# Changing a minibinder against ribonuclease P protein

The target is the ribonuclease P protein component from Lentisphaera.

Target sequence: MTEPSQDSHKKSLVTLSSDLSFPKSHRLVKGHEFRYMRENAESIRGKSIILCYAPAPDDQRRLGIVVSKRFHKHAVKRNRAKRIIREAYRHLQDKLPNCWFVIISRAHLSGKSSIEVQEELLKLIDKSKLV

Starting binder sequence: MRIIFFITEDGSIVFVLYEEGRYVIYAWNEDRAIPLPPDMTEDEAIEAARERFPGAEIVVYDDE

In silico complex, binder last:
């Protein structure tokens, strides 16, 4: 039995294995999957993100993250935006049904903290009536 | 895969996909599609979409 109080970095690594994993099978990767989202998804617009969702045809929760290139000319800033959105989603995903999700960044995201984006995502999930 | 999204001024989502030899402009959550001429480059398809949706915010899905 592993003691979580022995190493703070150790707890972080264990957490990724159970609740915050984001394996390739949980991502949207093909054009026909985005066509499905186009045809079936509802969307809710927030200030920093847009949440799109539809029932999962394969009964598997999946995520696609879309970030602006026009407002983040540096790869580091675009990768930061992806990480913020992915982290927010990972904290909330255990409460979500098996839907396909697309989260689209908006320009206002560049001035937001990860906590602010997480709070916004929670509000959009509440509006969607998914939980 | 690479998908270009446009967020229109009224908040609608439009995106451009390469399918079967051409780019197609899709309106999100609608049945309408606008196929573009074959052999357009990505930049040309983006400009065609930008002309249809002036002022739209452009975002990109970039999957490795």
């Amino acid at each position: 039995m592993t003691e979580p109080s022995q190493d703070s970095h150790k707890k972080s690594l264990v957490t990724l294995s159970s609740d915050l994993s984001f394996p390739k099978s949980h991502r949207l990767v093909k054009g026909h999957e985005f066509r499905y989202m186009r045809e079936n998804a509802e969307s809710i617009r927030g200030k920093s993100i847009i949440l799109c969702y539809a029932p999962a045809p394969d009964d598997q929760r999946r995520l696609g993250i879309v970030v602006s290139k026009r407002f983040h000319k540096h790869a580091v800033k675009r990768n930061r935006a992806k990480r913020i959105i992915r982290e927010a989603y990972r904290h909330l995903q255990d409460k979500l049904p098996n839907c396909w999700f697309v989260i689209i960044s908006r320009a206002h995201l560049s001035g937001k903290s990860s906590i602010e984006v997480q709070e916004e995502l929670l509000k959009l999930i509440d509006k969607s009536k998914l939980v | 895969m690479r998908i270009i999204f446009f967020i229109t001024e009224d908040g609608s989502i439009v995106f451009v996909l390469y399918e079967e030899g051409r780019y197609v402009i899709y309106a999100w959550n609608e049945d309408r599609a606008i196929p573009l001429p074959p052999d357009m480059t990505e930049d040309e398809a983006i400009e065609a979409a930008r002309e249809r949706f002036p002022g739209a915010e452009i975002v990109v899905y970039d999957d490795e």

Every structure and binding outcome here is computed, not measured.

## 1. F5Y/I7L

Binder residues F5 and I7 sit in the first strand, their contacts unknown because the starting design cannot be placed reliably on the target. What is the predicted verdict on F5Y/I7L?

Unfavorable: weaker binding. The mutant cannot be placed either, so contacts offer no explanation. The start remains the incumbent, our best design so far.

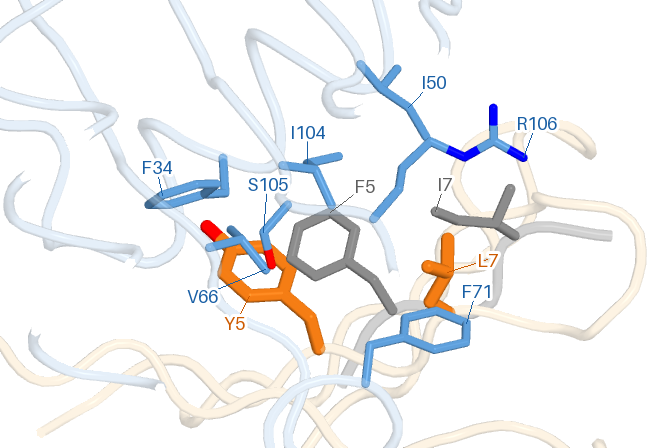
F5Y/I7L near target F34, I50, V66 and I104, with old side chains gray, new ones orange and target residues blue. In every panel, a dashed line is a polar contact in that particular model; the description keeps to bonds found in a majority of the models.

## 2. L17Q/V59S

L17 and V59, in the binder's second and fifth strands, likewise have no known partners. Does L17Q/V59S show enhanced predicted affinity?

No, diminished, and the placement stays uncertain. Making two hydrophobic positions polar may unsettle the sheet, but we cannot separate their effects.

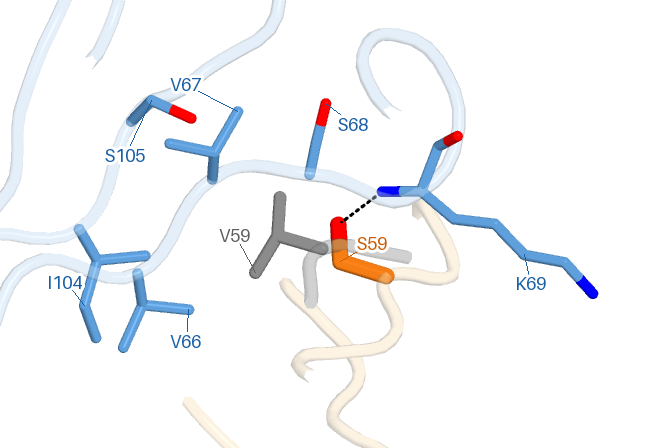
V59S beside target V66 through K69, I104 and S105.

## 3. R50M

R50 lies in the binder's helix, its contacts also unknown. What verdict describes the predicted consequence of R50M?

Decline. Trading a positive charge for a hydrophobic chain yields no dependable complex, so the cause remains open.

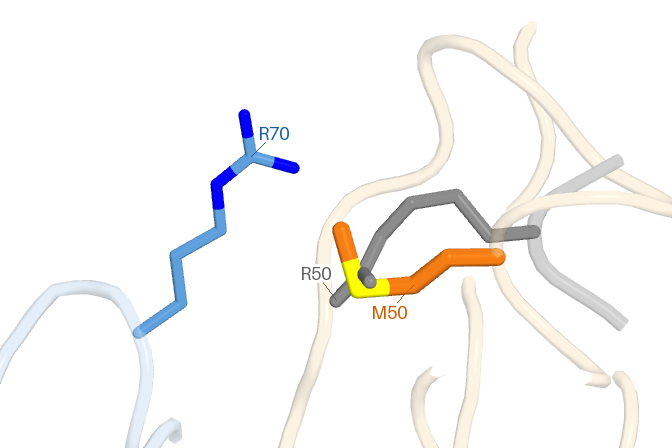
R50M with target R70.

## 4. N29I

N29 occupies a binder loop with no assignable partners. Would N29I be expected to raise or lower binding?

Lower it, most likely. Docking remains unresolved. Asparagine accommodates turn shapes that branched isoleucine resists, so the loop itself may suffer.

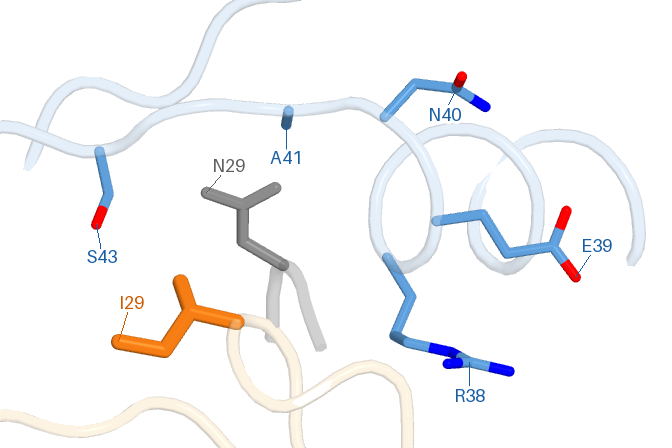
N29I near target R38 through A41 and S43.

## 5. F5M/E19L

Binder F5 and second-strand E19 have no established contacts. Does F5M/E19L do anything to modelled binding?

Yes, it weakens it. An aromatic ring and a negative charge disappear together, and without a credible complex we cannot blame either.

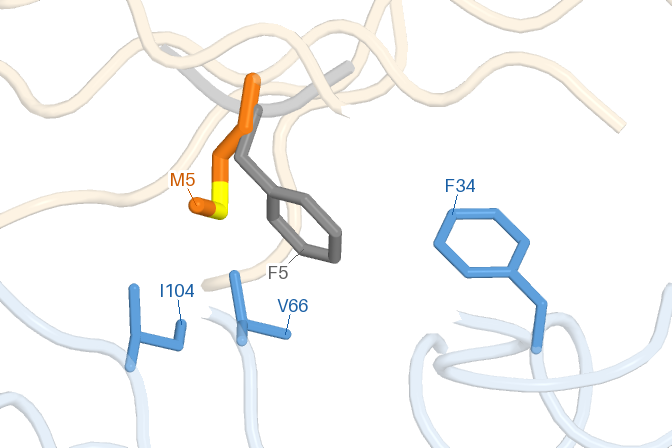
F5M with target F34, V66 and I104.

## 6. V59A

We return to binder V59, its partners still unknown. Is V59A predicted to strengthen or weaken the complex?

It strengthens it, and the mutant becomes the incumbent. A defined arrangement emerges, with A59 lightly brushing target V66 through K69, I104 and S105. A small methyl group plausibly lets the fifth strand approach the target's sheet. Serine is also small, but it is polar and comes paired with L17Q.

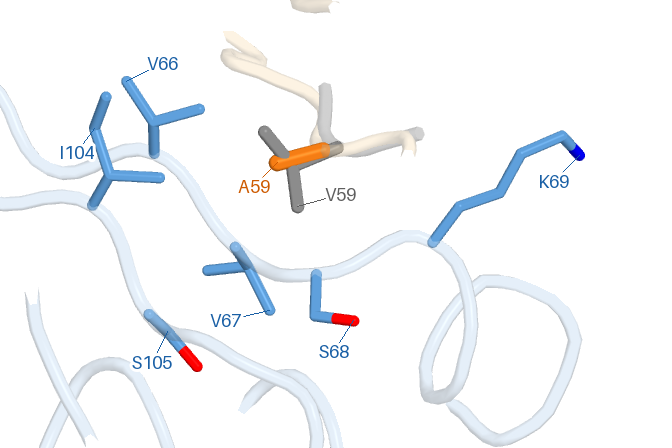
V59A beside target V66 through K69, I104 and S105.

## 7. M1N/T8D

The binder's terminal M1 rests against target K30, G31 and F34, while first-strand T8 grazes target R45. What is the computed verdict on M1N/T8D?

Strongly unfavorable: much weaker binding. The defined arrangement is lost. Aspartate might seem to suit R45, but asparagine probably covers F34 poorly; either change could be responsible.

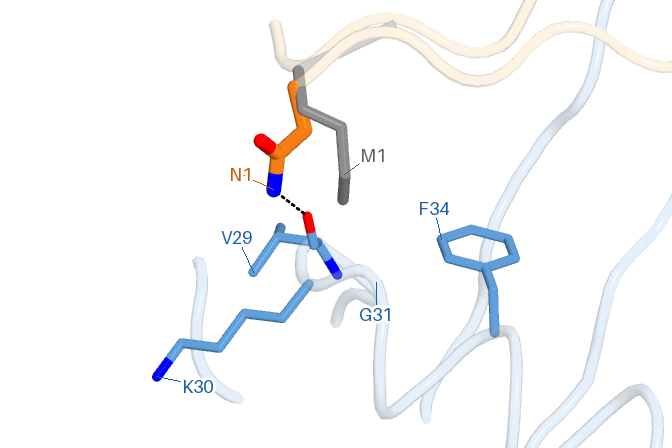
M1N near target V29, K30, G31 and F34.

## 8. D63K

D63, in the binder's tail, makes glancing contact with target R27 and V29. Does D63K enhance predicted affinity over the incumbent?

No, it greatly diminishes it, and the binder no longer docks reliably. Reversing the charge near R27 probably turns attraction into repulsion, which can matter even without close contact.

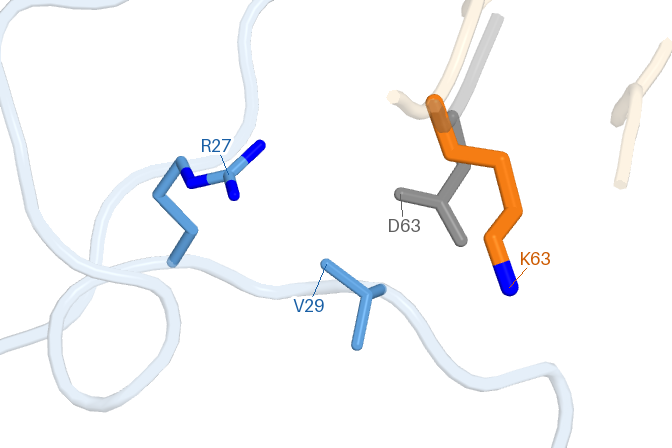
D63K with target R27 and V29.

## 9. V60Y

V60, in the binder's fifth strand, shares a backbone hydrogen bond with target V67 and leans against target K69. What is the expected consequence of V60Y?

Decline. The placement becomes uncertain, perhaps because tyrosine's large ring does not fit where the two strands pair.

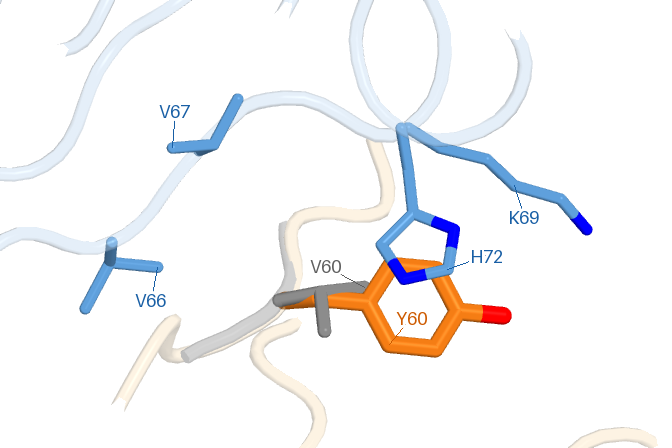
V60Y near target V66, V67, K69 and H72.

## 10. E30K

Binder loop residue E30 hydrogen-bonds through its backbone to target R38. Would E30K be expected to raise or lower binding?

Raise it, most likely, and the change is kept. K30 makes the same bond, so the contacts do not explain the gain.

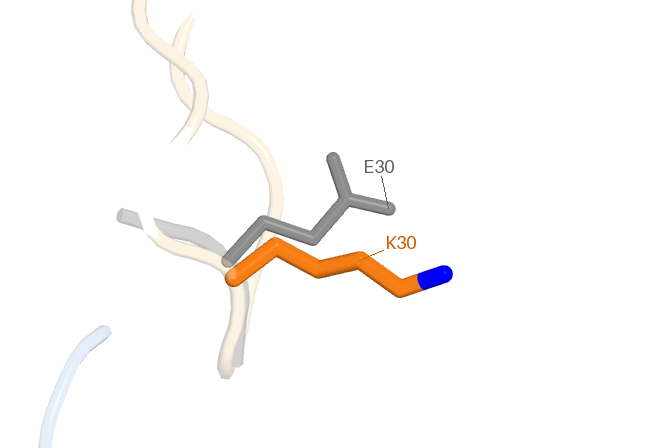
E30K, with no target residue close enough to draw.

## 11. F5Y

Binder F5 now nestles against target F34 and V66. Does F5Y alone do anything to predicted binding?

Yes, it weakens it sharply, leaving no trustworthy placement. Tyrosine adds only a hydroxyl, but burying that group among hydrophobic side chains, without a hydrogen-bond partner, is probably costly.

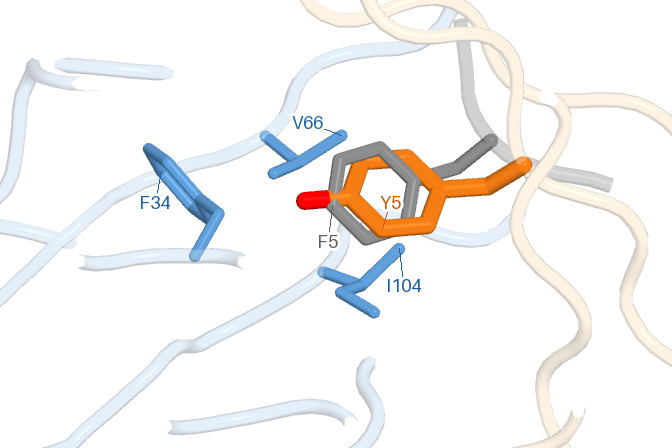
F5Y with target F34, V66 and I104.

## 12. K30S

The incumbent's K30 holds the loop's backbone bond to target R38. Does K30S strengthen or weaken the modelled complex?

It strengthens it, so serine is carried forward. The bond persists, again leaving the gain unexplained. A small, neutral residue may simply suit this loop better than either long, charged one.

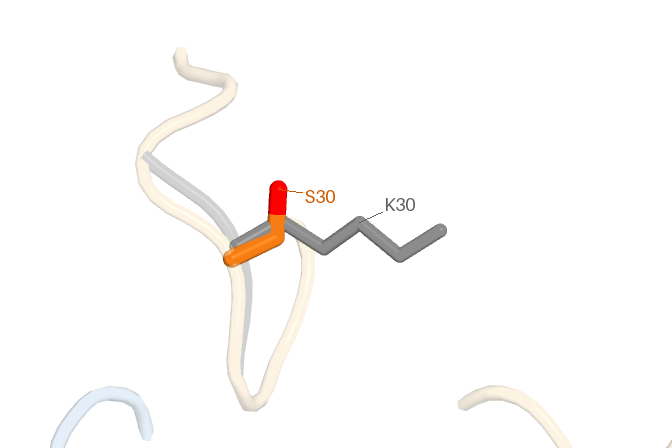
K30S, with no target residue within drawing distance.

## 13. F5Y

With S30 in place, binder F5 still lies against target F34 and V66. What is the predicted verdict on F5Y now?

Strongly unfavorable again: far weaker binding, with no settled docking. The loop change apparently does nothing to make this hydrophobic patch accept a hydroxyl.

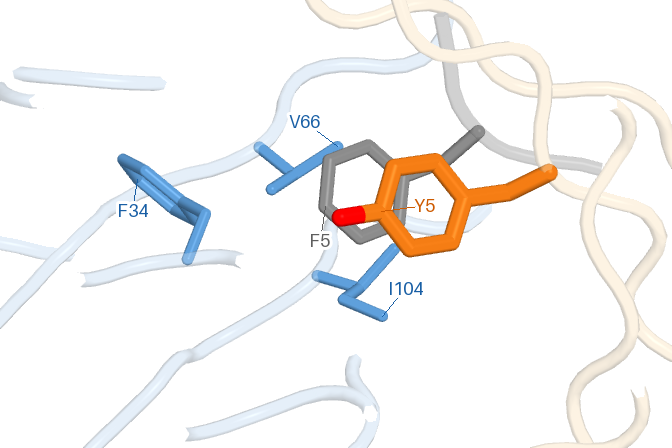
F5Y beside target F34, V66 and I104.

## 14. F15V/V60I

F15, in the binder's second strand, contacts target F34, R35 and R38, while binder V60 pairs with the backbone of target V67. Does F15V/V60I show enhanced predicted affinity?

Yes, enhanced, and both changes stay. V15 touches only R38, while I60 keeps the backbone bond and presses against target K69 and H72. Isoleucine may fill space without tyrosine's bulk, though neither change is tested alone.

Elsewhere, binder F5 trades target F34 for I104, binder W28 gains a hydrogen bond to the target's A41 backbone, and binder L17 and E19 lose target G31 and R35, respectively. Binder R50 also approaches the like-charged target K69. The whole binder seems to settle differently.

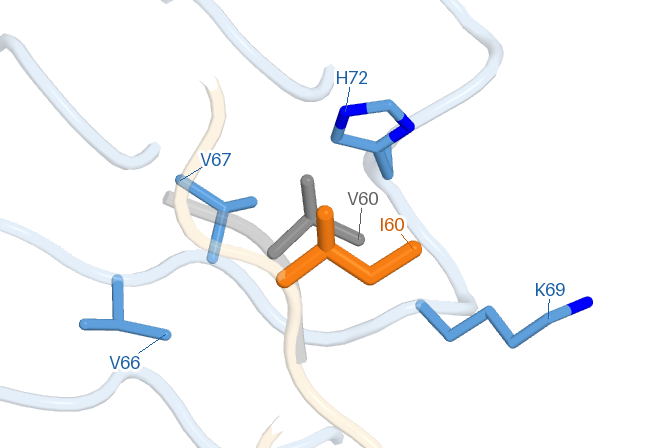
V60I near target V66, V67, K69 and H72.

## 15. I7L/V16L

Binder I7 rests on target I50, while second-strand V16 has no lasting target contact. Which word describes the computed consequence of I7L/V16L?

Improvement, and this mutant takes over. L7 reaches both I50 and I104 on the target, while L16 still has no consistent partner. The backbone of binder S12 gains a hydrogen bond to target R45, although binder Y61 and D62 lose theirs to the target's L28 backbone and H72. Leucine's shape may fit the hydrophobic patch better, but V16L could contribute from within the fold.

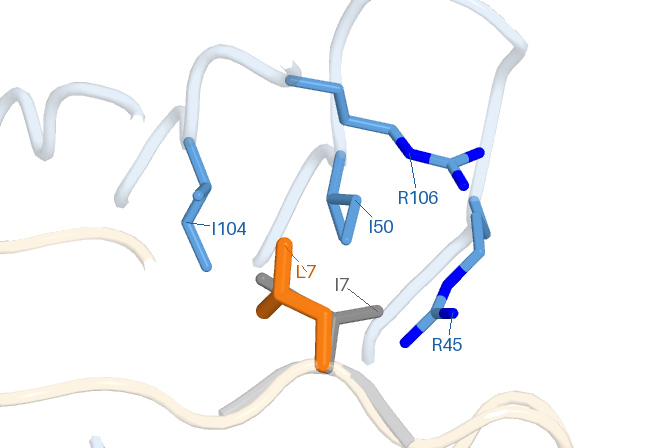
I7L with target R45, I50, I104 and R106.

## 16. I13T

I13, in the binder's second strand, skims target S43, R45, I50, C52 and I104. Would I13T be expected to raise or lower binding?

Lower it, most likely, and by a lot. T13 retains only a faint contact with R45. Binder D62 slips off target H72, and new hydrogen bonds from binder G11 and Y61 to target R45 and L28 do not compensate. Isoleucine's light contacts probably add up to hydrophobic cover that smaller, polar threonine cannot supply.

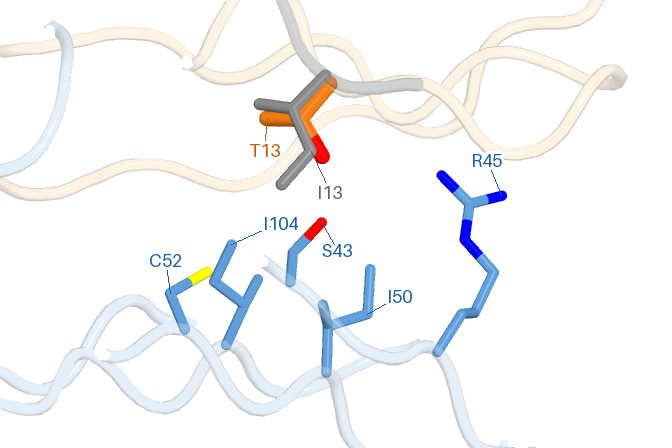
I13T among target S43, R45, I50, C52 and I104.

## 17. E64D

E64, at the binder's C terminus, forms a salt bridge with target K82. Does E64D do anything to predicted binding at all?

Not really; it is about neutral, and the incumbent stays. The shorter aspartate loses the bridge, suggesting that this terminal charge pair contributes little.

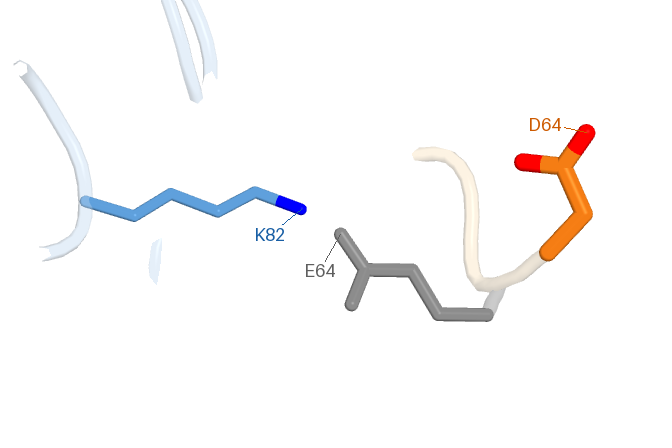
E64D with target K82.

## What does this target want?

The best design is the mutant from trial 15, carrying I7L/F15V/V16L/E30S/V59A/V60I. It is predicted to bind far better than the start, through a confidently modelled interface.

Final binder sequence: MRIIFFLTEDGSIVVLLYEEGRYVIYAWNSDRAIPLPPDMTEDEAIEAARERFPGAEIAIYDDE

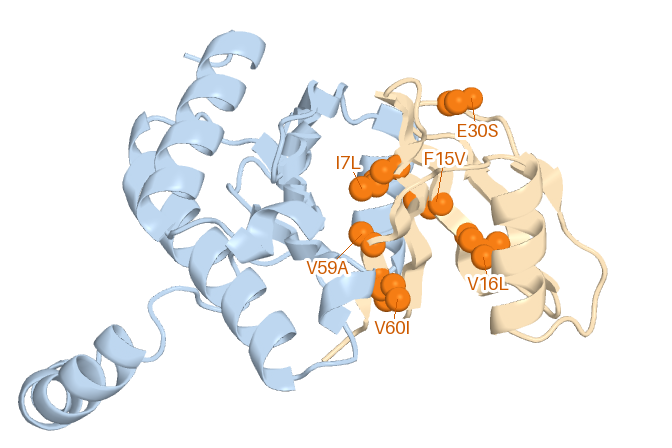
The whole final complex, with the target pale blue, the binder pale orange and side chains that differ from the start as orange spheres.

The predictions favor a binder strand that pairs with the target's sheet, joining the backbones of binder I58 and I60 to target K69 and V67. Small alanine suits position 59, and a branched aliphatic side chain suits 60.

They also favor hydrophobic cover: binder M1, I3 and Y61 over target F34, and binder F5, L7 and I13 across target I50, V66 and I104. Binder V15, Y26, W28 and N29 gather around target R38, with serine preferred at nearby position 30. Polar links complete the interface, from the backbones of binder T8 and S12 to target R45, and from binder E57 to target R106.

In the binder, the predictions argue against tyrosine at 5 or 60, polar threonine at 13, and a positive charge at 63 near target R27.